Biochemist: The target is an HTH hxlR-type domain-containing protein.

Target sequence: MRGEPRSGCAINAGVEALGDPWSVIVLRDMMFGDRRYFRELLNGSDEGIASNVLSSRLKALVAGGILTRDDAVRGQRARYSLTEAGIQTLPVLVALGTWGRAHRATTPELTIRQQLMEEGGPSMVAELMDELRAHHLGVPLPPSKGPRASERLQAAYEAVVSEGRHG

Starting minibinder: MSEEERRRARELMAEGAELVRQAVATDDLKERKRLLLLAGTAYVGATPVDEPLDYYLERFASVANEDDLAEKPAYREFLDFMIALANAQ

Structural biologist: All the structures and outcomes here are computed predictions, untested by experiment.

Biochemist: What does A46Y+P48W do to the binder?

Structural biologist: A46 in helix 2 and P48 in the following loop only graze target R74. The pair is predicted to be harmful, so the starting design stays. The variant cannot be placed reliably on the target. Two large rings may be hard to accommodate, but their effects cannot be separated.

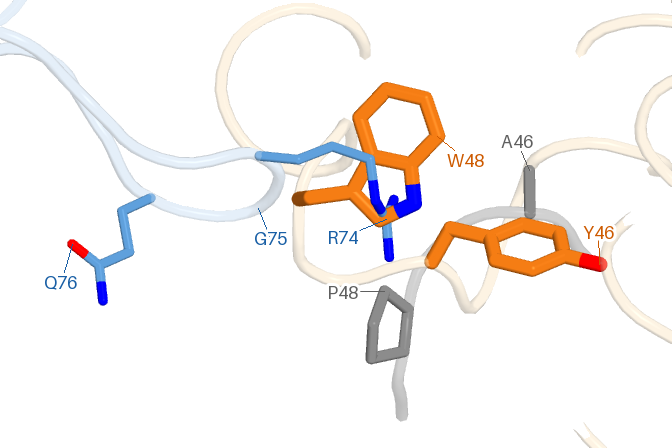
A46Y+P48W overlaid on the earlier pose near target R74, G75 and Q76, with old side chains gray, new ones orange and target residues blue. The close-ups each come from a single predicted structure, whose polar contacts are dashed; the description keeps to bonds found in a majority of the models.

Biochemist: What about R6E?

Structural biologist: R6, in helix 1, has no lasting contact with the target. The replacement is expected to enhance affinity greatly, making this the best design so far. E6 makes no lasting contact either, but the pose shifts. Binder L37 meets target N52, and binder V44 rests against target R39 with a backbone hydrogen bond, while binder D54 and N65 lose some contacts. No direct interaction of E6 explains the gain, though a more negative binder may suit this arginine-rich site.

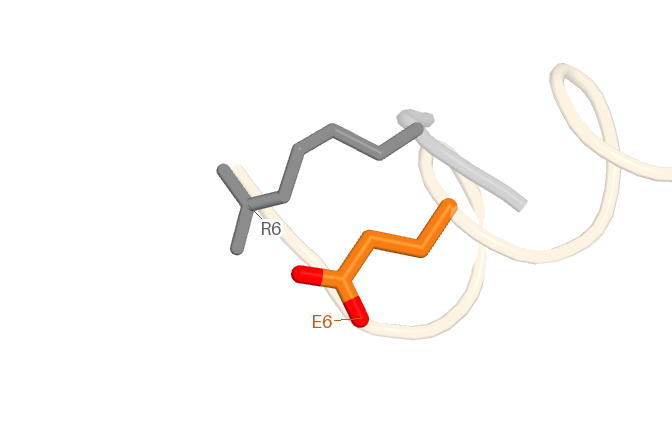
R6E with the old binder overlaid on the new pose and no target residue near enough to draw.

Biochemist: With E6 in place, how does E51L fare?

Structural biologist: E51, in helix 3, lies against target Q76 and R77 and hydrogen-bonds to the R77 backbone. The modelled interface deteriorates, so E51 stays. Leucine finds no steady partner, and binder V49 loses target R77. This loop of the target probably needs a polar group that leucine lacks.

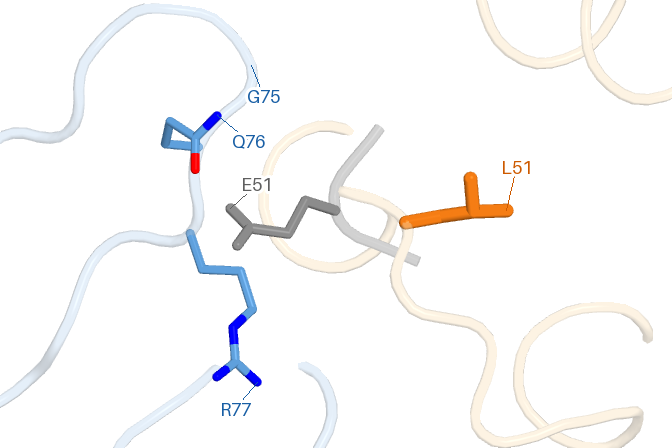
E51L beside target G75, Q76 and R77.

Biochemist: And P52H?

Structural biologist: P52, early in helix 3, just brushes target G75. Histidine is predicted to destabilize the complex severely and is dropped. No dependable pose emerges to explain this, but proline's rigid ring may help shape the start of the helix.

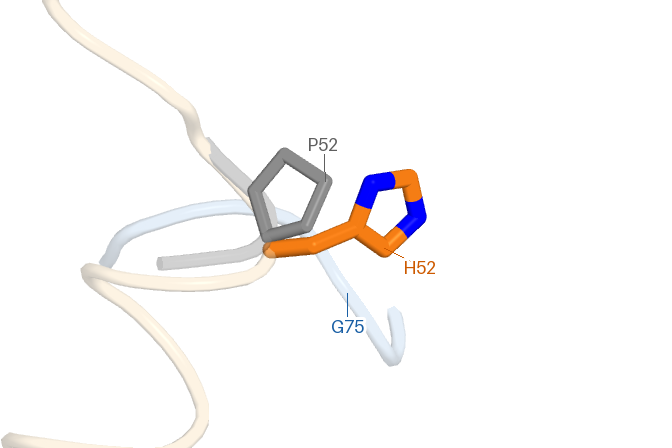
P52H near target G75.

Biochemist: What happens with E58W?

Structural biologist: E58, in helix 3, touches target F38, forms a salt bridge with target R69 and hydrogen-bonds to target Y80. Tryptophan is expected to reduce affinity sharply, so E58 remains. The variant's placement is uncertain. A bulky, neutral ring presumably cannot replace a carboxylate serving both polar partners.

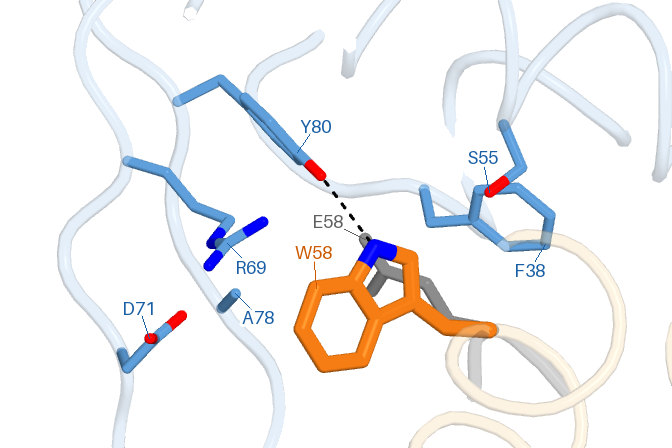
E58W among target residues including F38, R69 and Y80.

Biochemist: How about its neighbor, with L57F?

Structural biologist: Binder L57 leans on target F38. The modelled interface improves greatly, and this becomes the best design so far. F57 keeps that contact and also reaches target L42 and S51, while binder E51 gains a salt bridge with target R77. The broader ring probably covers this partly hydrophobic patch more fully.

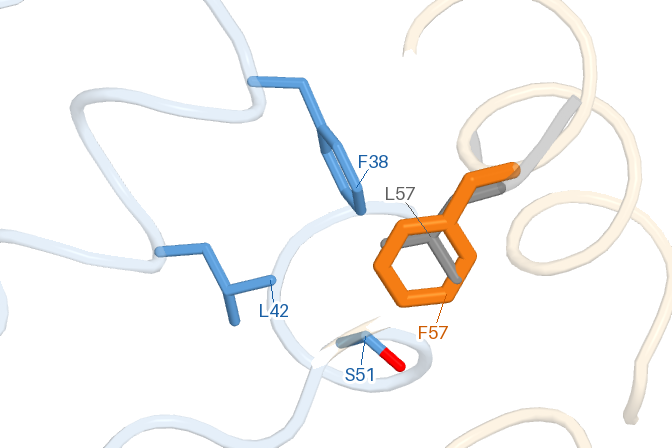
L57F with target F38, L42 and S51.

Biochemist: What does S62A do on that background?

Structural biologist: S62, in helix 3, hydrogen-bonds through its backbone to target S55 and K59. Alanine is predicted to be harmful and is not kept. The S55 bond survives, but the K59 bond goes. Since these involve the binder's backbone, serine's hydroxyl may matter indirectly, through local geometry or solvation.

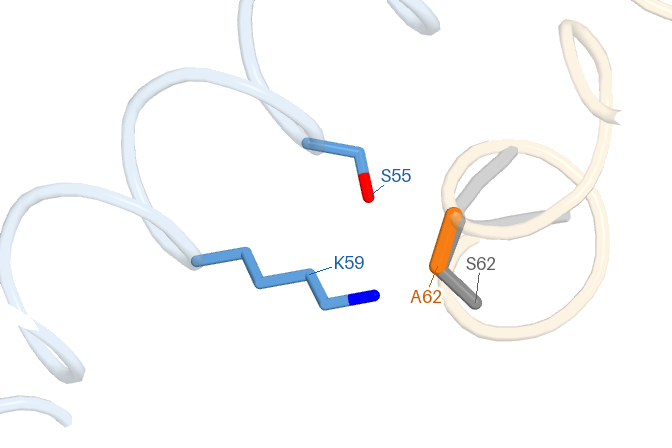
S62A beside target S55 and K59.

Biochemist: And E51N+A64L?

Structural biologist: Binder E51 holds target Q76 and R77, now with the salt bridge, while A64, in a binder loop, skims target N52. The pair is predicted to destabilize the complex strongly, and neither is retained. L64 settles against target N52, but N51 only grazes target R39, and binder L37, T41 and V49 lose contacts. Losing glutamate's charge and reach is a plausible cause, though L64 may also displace binder L37 from target N52.

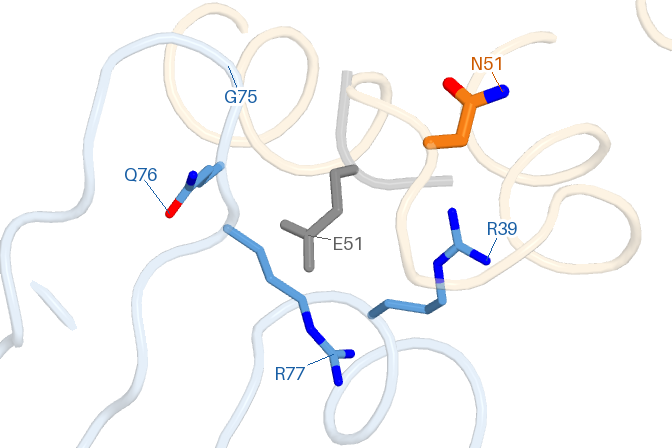
E51N near target R39, G75, Q76 and R77.

Biochemist: What comes of K33A+N65D?

Structural biologist: K33, in helix 2, has no regular target partner, and binder loop residue N65 hydrogen-bonds to target N52. Together the replacements are expected to enhance affinity, and both join the best design so far. D65 keeps that bond, A33 remains unengaged, and binder S62 loses its bond to target K59. These contacts don't explain the gain. Both replacements make the binder more negative, which may help, but neither can be credited alone.

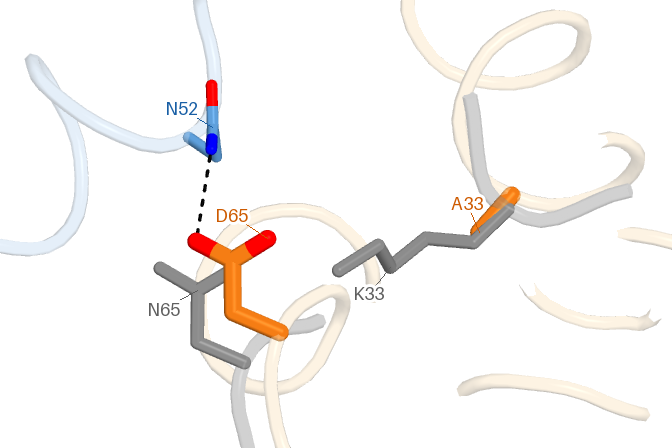
K33A+N65D with target N52.

Biochemist: What about P48A?

Structural biologist: The backbone of binder P48 now hydrogen-bonds to target R39. The modelled interface deteriorates, so proline stays. A48 has no steady contact, and R39 trades the backbones of binder residues 44, 47 and 48 for those of V49 and D50. Binder V49 also loses target R77. Proline probably holds the loop in a shape that suits both arginines.

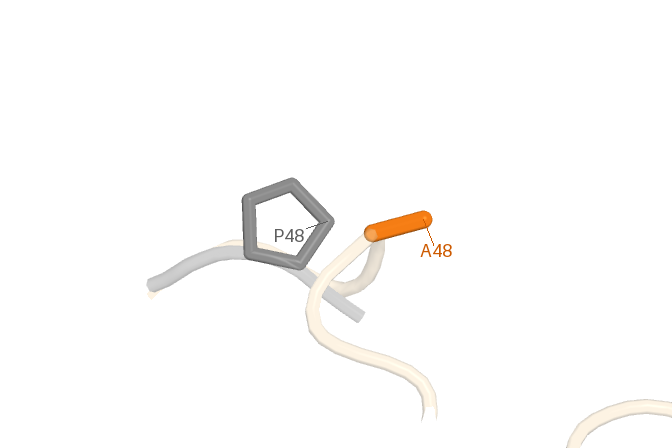
P48A with the old binder overlaid on the new pose and no target residue within drawing range.

Biochemist: How does the design with E51M+F57K do?

Structural biologist: Binder E51 engages target Q76 and R77, and binder F57 covers target F38, L42 and S51. The combination is predicted to be very harmful and is discarded. No reliable arrangement of the complex emerges. Removing an acid beside an arginine and putting a charge on a hydrophobic patch could both contribute.

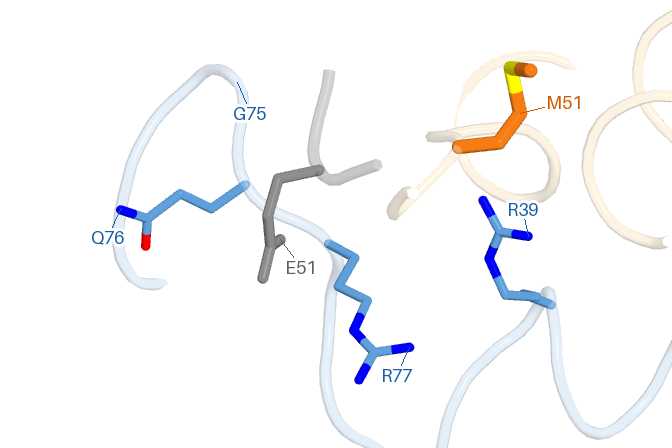
E51M overlaid on the earlier pose near target R39, G75, Q76 and R77.

Biochemist: And D50P+E51K?

Structural biologist: Binder loop residue D50 lightly touches target R39, while E51 pairs with target R77. This design is expected to reduce affinity greatly, so both acids stay. P50 still only brushes R39, and K51 merely skims target G75. Binder T47 and P48 lose their backbone bonds to R39, and V49 leaves R77. The arginines probably repel lysine, and the added proline may distort the loop.

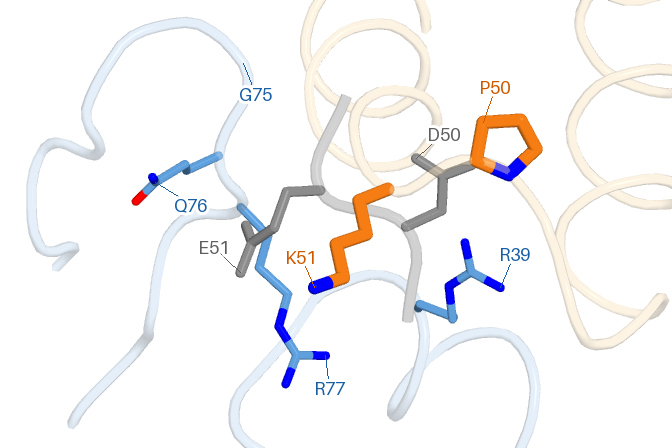
D50P+E51K beside target R39, G75, Q76 and R77.

Biochemist: What is the effect of S62I?

Structural biologist: Binder S62 still has its backbone bond to target S55. Isoleucine is predicted to destabilize the complex and is set aside. It loses that bond and makes only glancing contact with target S55 and K59. Taken with alanine, this suggests a preference for a small polar residue.

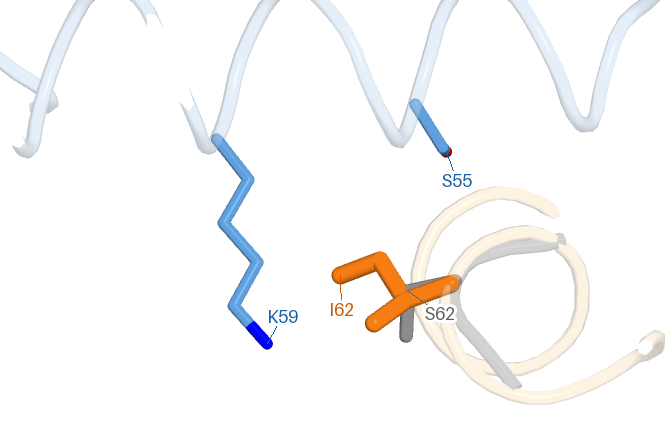
S62I near target S55 and K59.

Biochemist: And A61F?

Structural biologist: A61, in helix 3, sits against target S51. The modelled interface deteriorates badly, so alanine remains. F61 reaches target F38 and S55, and hydrogen bonds appear elsewhere, but binder T41 and F57 lose target L42, and binder L37 loses target N52. The ring seems to make room for itself at the expense of its neighbors' fit.

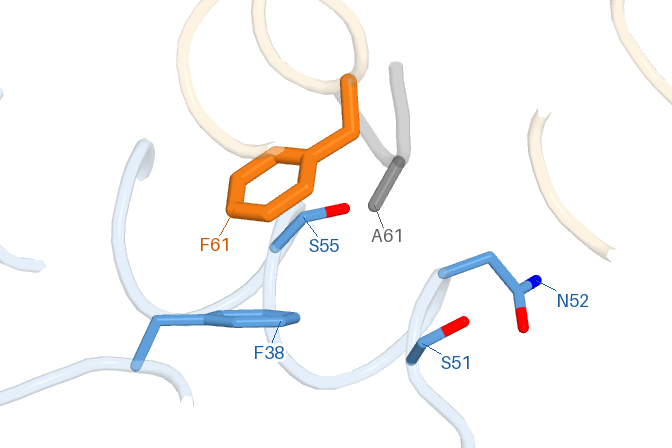
A61F among target F38, S51, N52 and S55.

Biochemist: What does E51M do alone?

Structural biologist: Binder E51 touches target Q76 and bonds to both the backbone and side chain of target R77. Methionine is predicted to be harmful and is not adopted. It forms no lasting contact, so length without charge seems insufficient. The loss is smaller than with E51M+F57K, suggesting that K57 adds harm there.

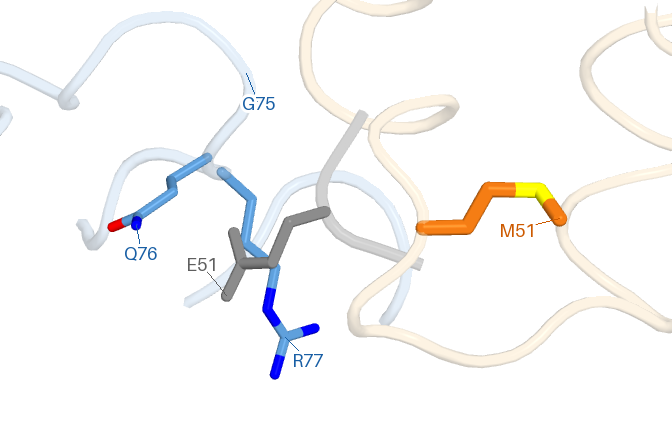
E51M beside target G75, Q76 and R77.

Biochemist: How about D54E?

Structural biologist: D54, in helix 3, forms salt bridges with target R39 and R77. Glutamate is expected to reduce affinity, so D54 stays. E54 still touches both arginines, contacts target F38 and hydrogen-bonds to the backbones of F38 and R39. However, the salt bridges vanish, as does the one from binder E51 to R77. The extra methylene probably carries the charge past its best position.

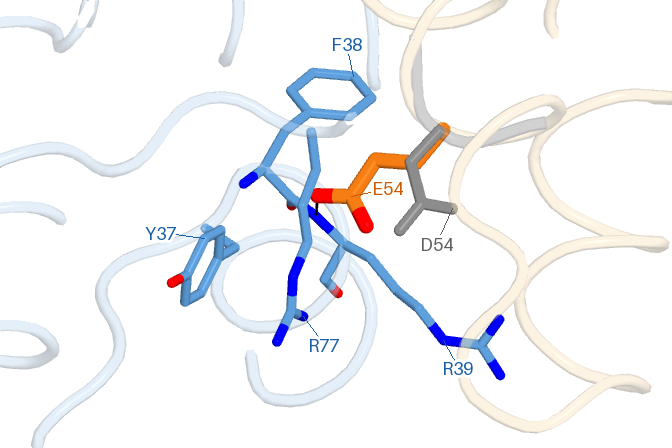
D54E with target Y37, F38, R39 and R77.

Biochemist: Which design is best overall?

Structural biologist: It is R6E+K33A+L57F+N65D, which is predicted to be far better than the start and has a confidently modelled interface.

Its sequence: MSEEEERRARELMAEGAELVRQAVATDDLKERARLLLLAGTAYVGATPVDEPLDYYFERFASVADEDDLAEKPAYREFLDFMIALANAQ

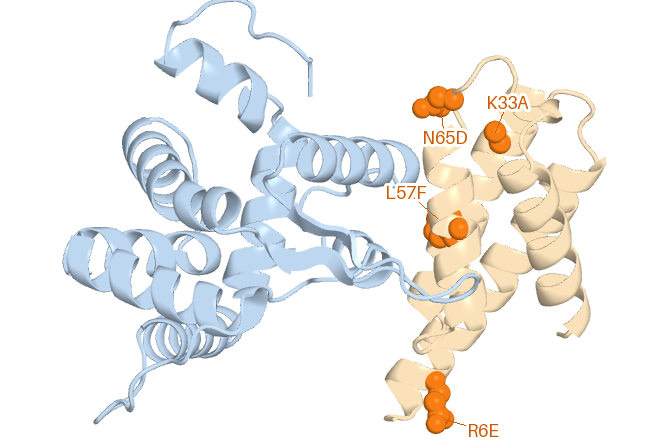
The whole final complex, with the target pale blue, the binder pale orange and side chains that differ from the start as orange spheres.

Biochemist: What does this target want from a binder?

Structural biologist: The predictions favor precisely placed acids on binder helix 3: E51 against target R77, the shorter D54 between target R39 and R77, and E58 against target R69 and Y80. Beside them, they favor an aromatic F57 over target F38, L42 and S51, a small A61 and a small, polar S62. Binder P48 appears to keep the loop backbone arranged around target R39, while binder L37 and D65 meet target N52.

Extra negative charge may help even away from the interface, though that is an inference. The predictions argue against neutral or positive replacements for those helix 3 acids, a longer acid at binder position 54, lysine at 57, bulk at 61, nonpolar residues at 62, and giving up the prolines at 48 and 52.